Mutating an antibody Fv against an Entamoeba Sm domain protein

The target was an Sm domain-containing protein from Entamoeba, possibly a single domain of it. The site included a loop running from Tyr26 to Tyr30, strand residues such as Tyr56, Ala78 and Met79, a turn at Asn58 and Gly59, and a helix bearing Tyr103 and Val107.

Target sequence: MSKLSWHATASLLEDVDWPFYVVVTYGHGYQYFSGILRTFDKYGNISLSDCQEHIYFNGFQAHKPLGKVLTVFGDSVAMCGRYDKTKSKNIPEKPFAELEREYKKSVTF

Starting Fv: VH: EVQLVESGGGLIQPGGSLRLSCVVSGFKLSFTPMSWIRQAPGKGLEWVSVIIVFHFTFYADSVKGRFTISRDSSQNTLYLQMNSLRAEDTAVYYCAREQLFLDAWGQGTLVTVSS VL: DIQMTQSPSPLSASVGDRVTITCQASQDISNGLNWYQQKPGKAPKLLIHDASKLQAGVPSRFSGSGSGTDFTFTISSLQPEDIATYYCQQSKKIQRTFGGGTKVEIK

This is the structural model for those sequences.
Amino acid sequence: MSKLSWHATASLLEDVDWPFYVVVTYGHGYQYFSGILRTFDKYGNISLSDCQEHIYFNGFQAHKPLGKVLTVFGDSVAMCGRYDKTKSKNIPEKPFAELEREYKKSVTF
Amino acid sequence: EVQLVESGGGLIQPGGSLRLSCVVSGFKLSFTPMSWIRQAPGKGLEWVSVIIVFHFTFYADSVKGRFTISRDSSQNTLYLQMNSLRAEDTAVYYCAREQLFLDAWGQGTLVTVSS
Amino acid sequence: DIQMTQSPSPLSASVGDRVTITCQASQDISNGLNWYQQKPGKAPKLLIHDASKLQAGVPSRFSGSGSGTDFTFTISSLQPEDIATYYCQQSKKIQRTFGGGTKVEIK
Repeated sequence: MSKLSWHATASLLEDVDWPFYVVVTYGHGYQYFSGILRTFDKYGNISLSDCQEHIYFNGFQAHKPLGKVLTVFGDSVAMCGRYDKTKSKNIPEKPFAELEREYKKSVTF
Repeated sequence: EVQLVESGGGLIQPGGSLRLSCVVSGFKLSFTPMSWIRQAPGKGLEWVSVIIVFHFTFYADSVKGRFTISRDSSQNTLYLQMNSLRAEDTAVYYCAREQLFLDAWGQGTLVTVSS
Repeated sequence: DIQMTQSPSPLSASVGDRVTITCQASQDISNGLNWYQQKPGKAPKLLIHDASKLQAGVPSRFSGSGSGTDFTFTISSLQPEDIATYYCQQSKKIQRTFGGGTKVEIK
């Protein structure tokens, strides 16, 4: 299942206060965030605290703290679920600013 | 230089199976969102499937349950396994990279489903 | 799914003409709209992303505008090498959808 099914609040109640991973799509590409699931509603809107933005590019990963609560409209969520750091443990890390520059150069305006 | 090369197309009977391959070069396939888009002869473009980070996959309703997108990052190869093929699946199949947009495309491989 | 309605299809014009193609989304997609060119027998090529931003290496005679549901693609002065089919594509939802295409021909 590539997208978390949302049928009433019961399916997310067990995930409150757990590490959570969100893929968001709007306007362009895919954006990747992790954080702690704090709230959700019946429309699939969610909020995350202690958030990081992730970049995965060219065999590397990078992470940047956001320093604020992230609120996401449910219709922008491509998928979400419990975050498992071990799935990416073997991916080499780069500084976020460096990987972001490489990524932006690969996609020209 | 970015290149995407599809292969594995051909003539197959309805109900048959076929696996398409897309070999990439000029970028790492790992965690790069990759899509399959198809085009029936004389028709427009149709999105088929995407694989994103951590092997999460999404499919068009017309192919759900029959097609499976996957990748082998060690061989820089994207796959589309097509089962229970139907005449309406006849198309040129493109693989494409979707960093922010579908910004690199292969030249396509033709799949013909006909008895 | 978000349906994309493209017009005109087909379109005939003379070299040097200003060509305008429109694309309408069935719901608000903000600026999540891209334009692709497909020449006969070739793979599609991205021209414009985020409604109005030109991809690198794309001639400046190509432009795009719009937001929400109504979008416009323009070739300011049609050249012979611009004979192609042009597709809009929304990227607001993961289920990407394309317009039906506009075949541009020299009359």

Binder residues carry the prefix VH or VL, and each chain is numbered sequentially, not by an antibody scheme. All structures and binding outcomes here were computed, and none was measured. Each mutant was made from the working design, the best so far, and compared with it.

1. VH F58V, VL G32A and VL K93R together left computed binding about the same, and the starting Fv remained the working design. VH Phe58 had rested on target Ala78 and Met79, whereas valine only grazed Met79. VL Ala32 packed against target Gly27, and VL Arg93 formed a salt bridge with target Asp75 and a hydrogen bond to its backbone. These gains may have offset the lost packing.

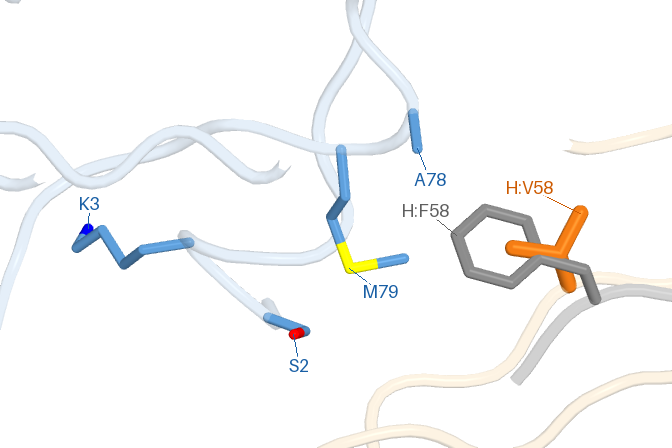
VH F58V is shown with the old side chain in gray, the new one in orange, and target residues including Ala78 and Met79 in blue. Only one of the repeated predictions is pictured each time, with dashes for its possible hydrogen bonds; a bond that most other predictions lack is treated as absent in the text.

2. The mutant with VH L100T, VL S91H and VL R96Y was predicted to bind far worse and was discarded. VH Leu100 had packed against target Tyr103 and Val107, and VL Ser91 had hydrogen-bonded to the backbone of target Gly27. The mutant could not be placed reliably, but reduced hydrophobic contact or crowding of the loop by larger rings could explain the result.

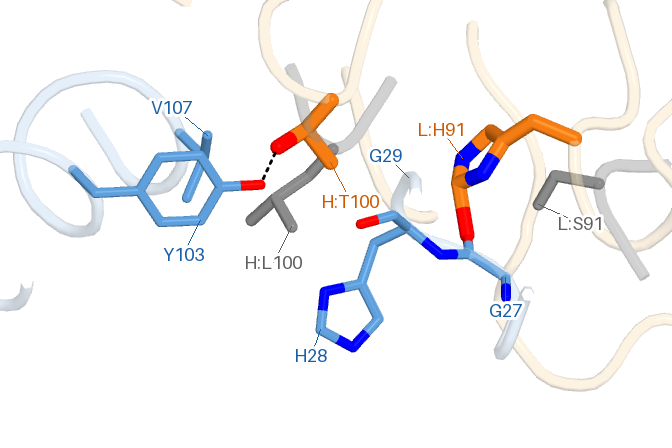
VH L100T and VL S91H are shown with target Gly27, His28, Gly29, Tyr103 and Val107.

3. With VL R96E alone, computed binding went down sharply, so arginine stayed. It had only brushed target Thr25, Gly29 and Tyr30, and no dependable structure emerged for the mutant. Such light contacts did not explain the loss; a negative charge may have been poorly tolerated beside this loop.

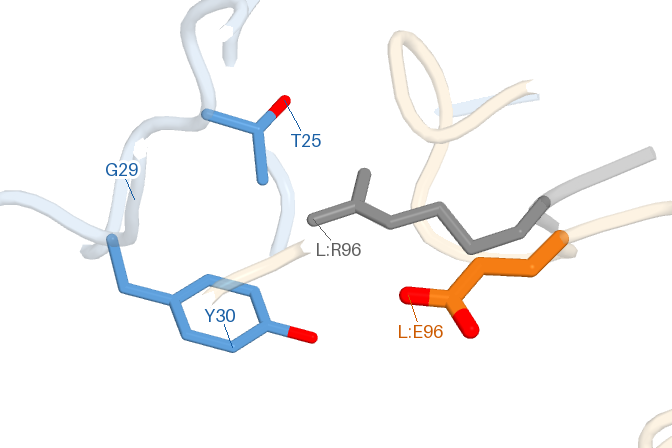
VL R96E is shown with target Thr25, Gly29 and Tyr30.

4. Combining VH S30T, F31S and F54N was computed to be unfavorable, and none was kept. VH Phe31 had lain against target Tyr56 and Ile91, and VH Phe54 against target Tyr21, Tyr56, Lys87 and Ser88. The new contacts were uncertain, but smaller polar side chains plausibly covered this partly aromatic surface less well.

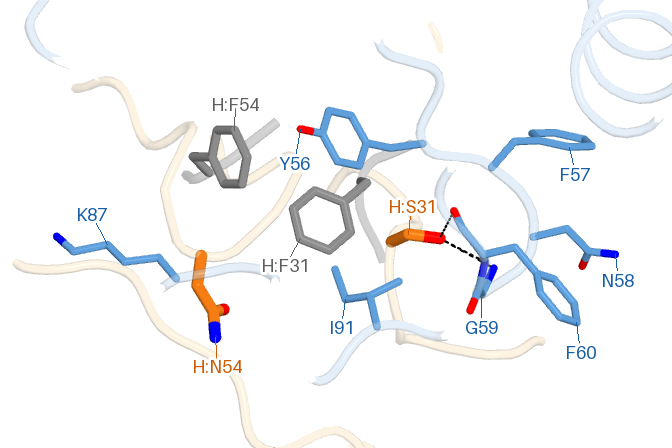
VH F31S and F54N appear with target Tyr56 through Phe60, Lys87 and Ile91.

5. VH F27R, VH F54L and VL G32D were predicted to weaken binding greatly and were dropped. Of the original residues, only VH Phe54 had made substantial contact, while VL Gly32 had skimmed target Gly27. With the binding mode unresolved, both the lost ring and the new carboxylate near the loop were possible causes.

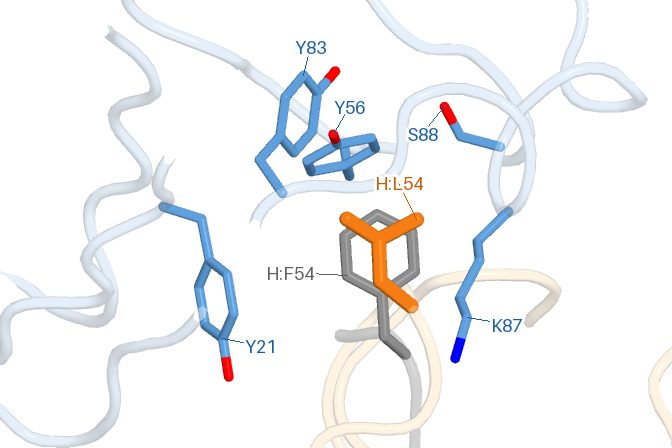
VH F54L appears with target Tyr21, Tyr56, Tyr83, Lys87 and Ser88.

6. The mutant carrying VH F54P, F56L and E98Y was expected to be a much weaker binder and was set aside. Besides removing the VH Phe54 ring, it replaced VH Phe56, which had covered target Met79, and VH Glu98, which had hydrogen-bonded to target Tyr30. No reliable complex was obtained to distinguish these effects.

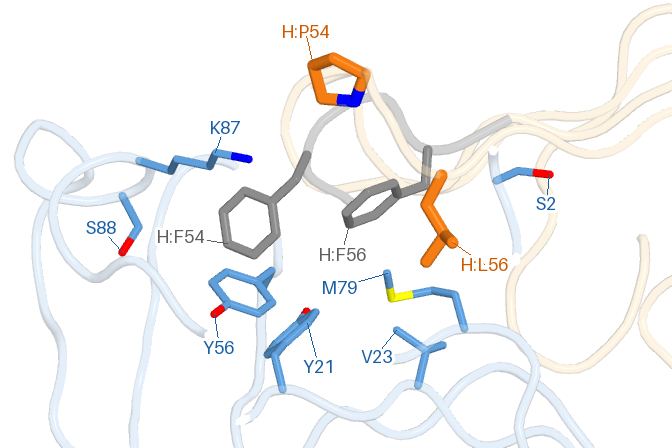
VH F54P and F56L are laid onto the earlier design's pose beside target Tyr21, Tyr56, Met79 and Lys87.

7. Computed binding went far down with VH F54P, VH F56I and VL N31S, leaving the working design unchanged. The mutant's position on the target was uncertain. VL Asn31 had made no steady contact, so the likelier cause lay in the CDR-H2 loop, where proline again replaced a well-packed ring.

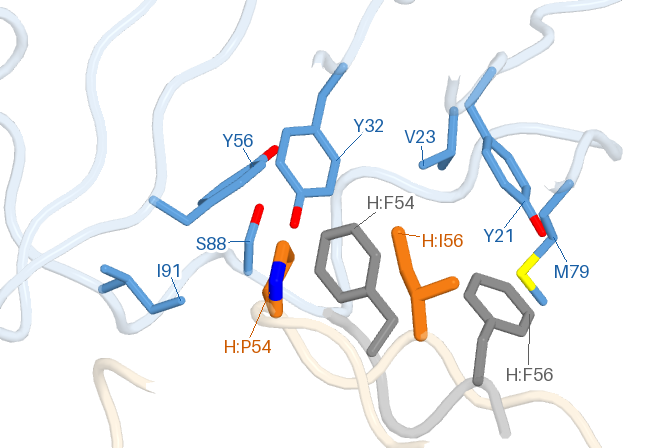
VH F56I and F54P are drawn with target residues including Tyr21, Tyr56, Met79 and Ile91.

8. VH F58Y by itself was computed to be highly unfavorable, and phenylalanine was retained. Tyrosine added only a hydroxyl to the ring that had packed against target Ala78 and Met79. Although the mutant gave no trustworthy structure, this nonpolar patch may have offered the hydroxyl neither room nor a hydrogen-bonding partner.

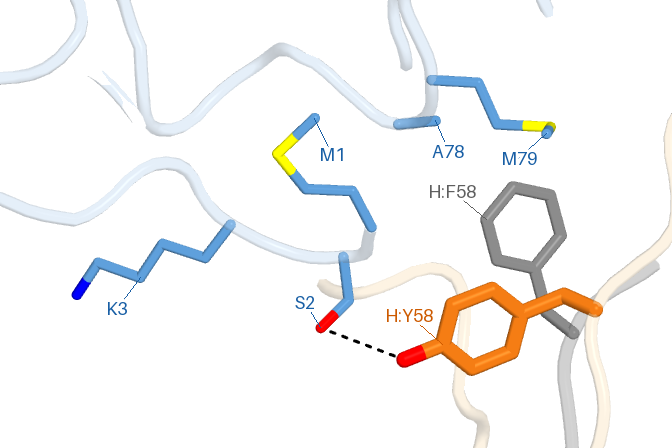
VH F58Y is drawn with target Met1, Ser2, Lys3, Ala78 and Met79.

9. With VH I52T, L100G and F101L, the Fv was predicted to bind much worse, and the mutations were discarded. The original side chains had met target Val23 and Tyr30, Tyr103 and Val107, and His28, respectively. Shrinking all three probably removed too much hydrophobic surface, though the new contacts could not be established.

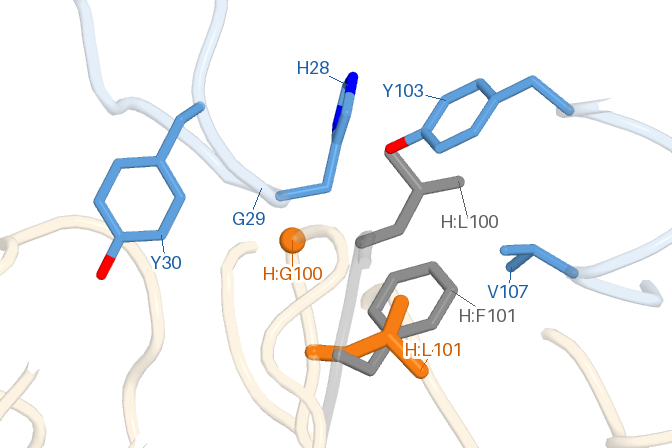
VH L100G and F101L are laid onto the earlier design's pose near target His28, Tyr30, Tyr103 and Val107.

10. VH K28N, VL G32Y and VL I94V were predicted to strengthen binding, and this mutant became the working design. VH Asn28 and VL Val94 kept their predecessors' contacts with target Asn58 and Tyr30, respectively. VL Tyr32 packed against target Tyr26 and Gly27, where glycine had hardly reached the loop. Elsewhere, VH Phe54 exchanged target Tyr21 for Ile91, and VH Glu98 lost its hydrogen bond to target Tyr30. The added ring was a plausible source of the gain, but no mutant isolated it.

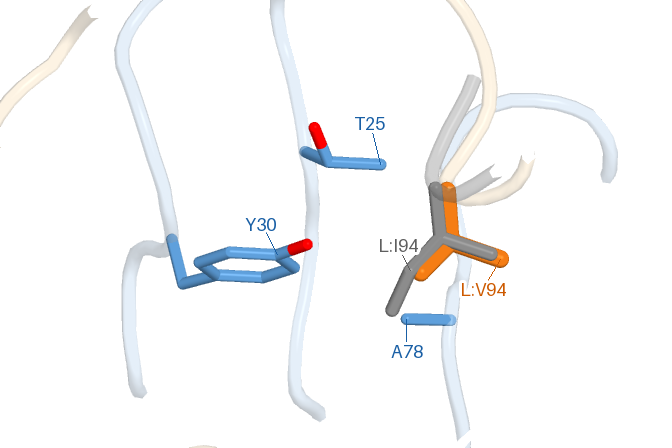
VL I94V is shown with target Thr25, Tyr30 and Ala78.

11. Adding VH P33L, VH I52V and VL K92Y sent computed binding steeply down, so they were not kept. VH Pro33 and Ile52 had both pressed on target Tyr30, and VL Lys92 had formed a salt bridge with target Asp75. No clear binding mode emerged; a disturbed fit around the tyrosine or the lost charge pair could have contributed.

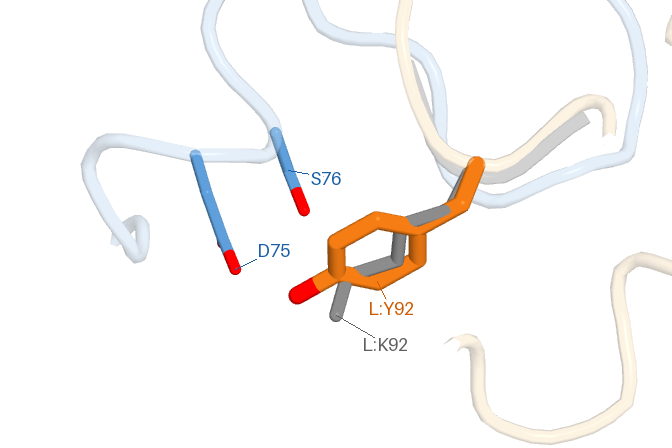
VL K92Y is laid onto the earlier design's pose beside target Asp75 and Ser76.

12. The mutant with VH F56I, VH L100F and VL R96I was predicted to bind about as well as the working design, which stayed in place. VH Ile56 still touched target Met79. VH Phe100 kept the packing against target His28, Tyr103 and Val107 and reached Phe109, but lost the backbone hydrogen bond with Gly29. VL Ile96 gave up the hydrogen bonds that arginine now made to target Thr25 and Gly29. Arginine thus seemed dispensable in this combination, suggesting that the harm in mutant 3 came from introducing glutamate.

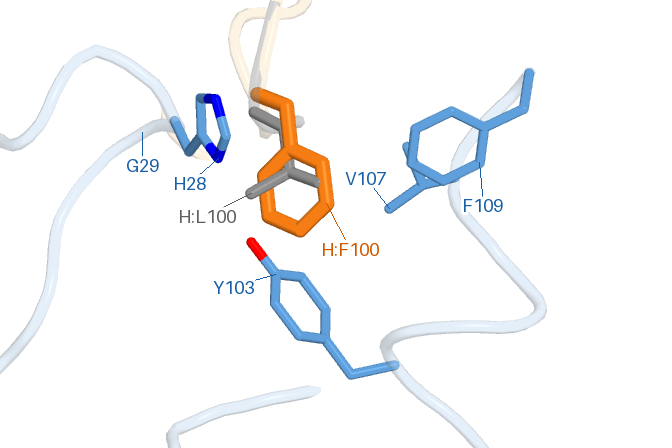
VH L100F is shown with target His28, Gly29, Tyr103, Val107 and Phe109.

13. VH N28D, F31Y and L100Q were together computed to be unfavorable and were dropped. VH Asp28 gained a hydrogen bond to the backbone of target Gly59, but VH Tyr31 lost the phenylalanine's contacts with target Phe57 and Gly59. VH Gln100 lost target His28 and set a polar amide against Tyr103 and Val107, probably a poorer match than leucine.

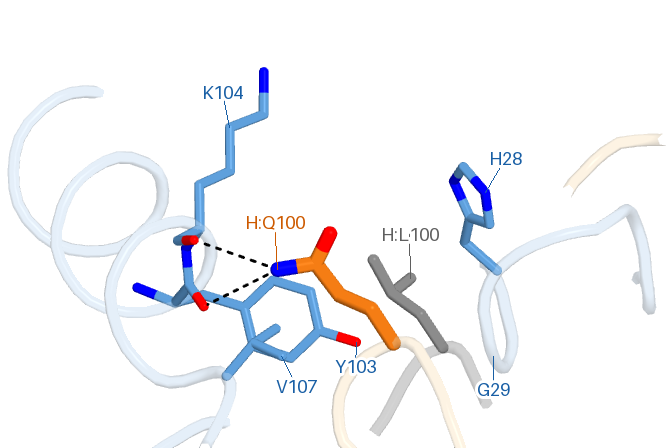
VH L100Q appears with target His28, Gly29, Tyr103, Lys104 and Val107.

14. VH F31N, F58V and E98L gave what was expected to be a far weaker binder, and none was retained. The mutant lacked the rings that had covered target Tyr56 and Phe57 on one side and Ala78 and Met79 on the other, as well as a charge near Gly29 and Tyr30. It could not be positioned with confidence, and no single mutation could be blamed.

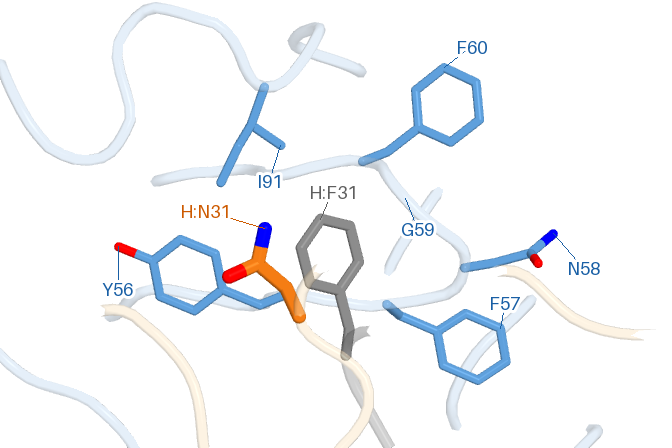
VH F31N appears with target Tyr56 through Phe60 and Ile91.

15. On its own, VH F54P was predicted to weaken binding severely, so phenylalanine stayed. Its ring had nestled among target Tyr56, Lys87, Ser88 and Ile91. The mutant's contacts were unresolved, but proline probably left that space unfilled and may have distorted CDR-H2. This mutation might also have sufficed to explain mutants 6 and 7.

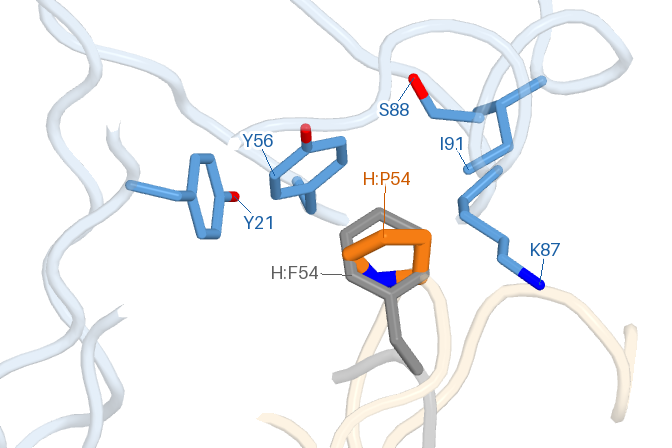
VH F54P is drawn with target Tyr21, Tyr56, Lys87, Ser88 and Ile91.

16. With VH N28T, VL K92S and VL R96Y, computed binding went down, and the working design stood. VH Thr28 hydrogen-bonded to target Asn58, but VL Ser92 lost the salt bridge to target Asp75. VL Tyr96 merely grazed target Tyr30 instead of bonding to Thr25 and Gly29, and VH Leu100 lost its backbone bond with target Gly29. These polar losses apparently outweighed the gain.

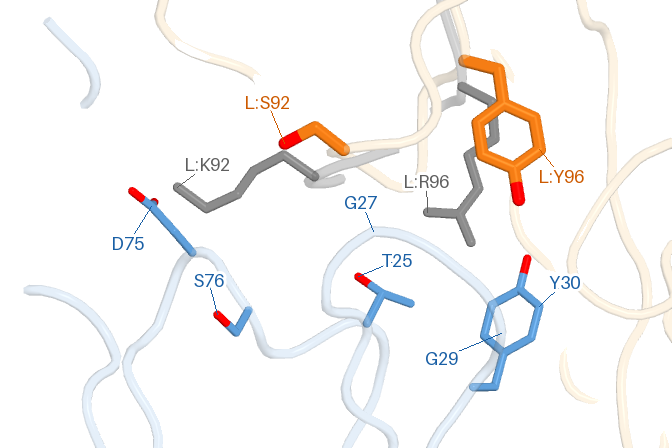
VL K92S and R96Y are drawn with target Thr25, Gly27, Gly29, Tyr30 and Asp75.

17. The single mutation VH F31D was computed to be favorable and entered the working design. Aspartate gave up contact with target Ile91 but still packed against Tyr56 and Phe57, and it added hydrogen bonds to the backbone of Asn58 and Gly59. A short carboxylate is well suited to accepting bonds from the backbone amides of a turn, which likely explained the gain. Serine, tyrosine and asparagine had been tried here only alongside other mutations, so their own effects remained unknown.

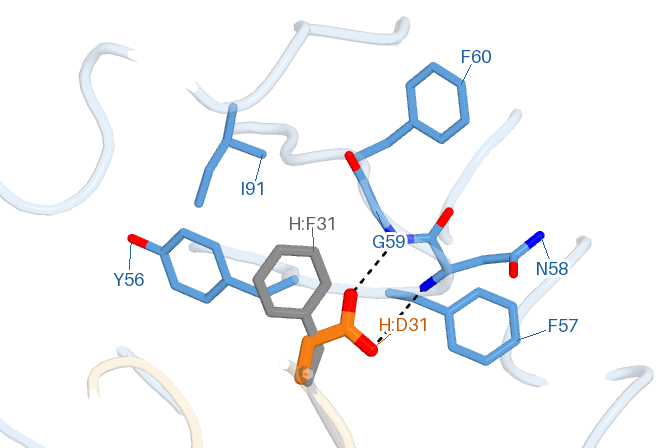
VH F31D is shown with target Tyr56 through Phe60 and Ile91.

18. VH S30L left computed binding essentially unchanged and was not adopted. Neither serine nor leucine made lasting contact with the target, consistent with a position outside the interface.

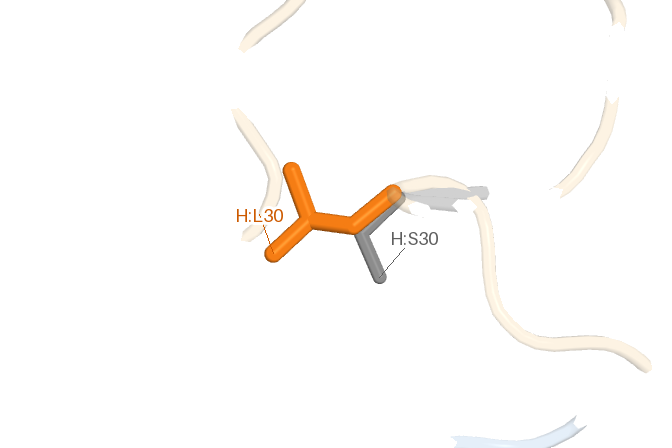
VH S30L is shown with no target residue close enough to be drawn.

Mutant 17 was the best design overall, carrying VH K28N and F31D with VL G32Y and I94V. It was predicted to bind far better than the starting Fv, with moderate confidence in the modelled interface.

Final Fv: VH: EVQLVESGGGLIQPGGSLRLSCVVSGFNLSDTPMSWIRQAPGKGLEWVSVIIVFHFTFYADSVKGRFTISRDSSQNTLYLQMNSLRAEDTAVYYCAREQLFLDAWGQGTLVTVSS VL: DIQMTQSPSPLSASVGDRVTITCQASQDISNYLNWYQQKPGKAPKLLIHDASKLQAGVPSRFSGSGSGTDFTFTISSLQPEDIATYYCQQSKKVQRTFGGGTKVEIK

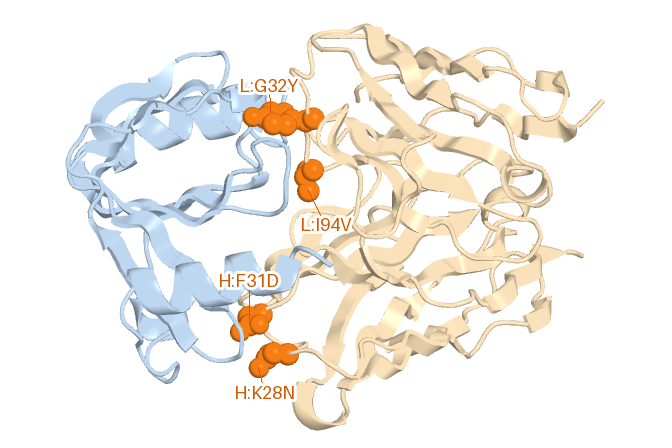
The final complex is shown with the target in pale blue, the binder in pale orange, and side chains that differ from the start as orange spheres.

The predictions favored hydrophobic packing combined with hydrogen bonds to the target's loop backbones. VH Phe54 was best left against target Tyr56, Lys87, Ser88 and Ile91, since every mutant replacing it fared worse, although only proline was tested alone. Nonpolar side chains suited VH 56 and 58 over target Met79, and a large hydrophobic one suited VH 100 against target Tyr103 and Val107. VH Pro33, Val50 and Ile52, with VL Val94, supplied the packing around target Tyr30.

Among polar contacts, the clearest predicted preference was for aspartate at VH 31, facing the backbone of target Asn58 and Gly59. Target Thr25 through Gly29 were engaged by VL Tyr32, Ser91 and Arg96, though the tyrosine was favored only as part of a combination. The predictions argued most directly against proline at VH 54, tyrosine at VH 58 and glutamate at VL 96, and more tentatively against removing VL Lys92 near target Asp75 or shrinking several hydrophobic contact residues at once.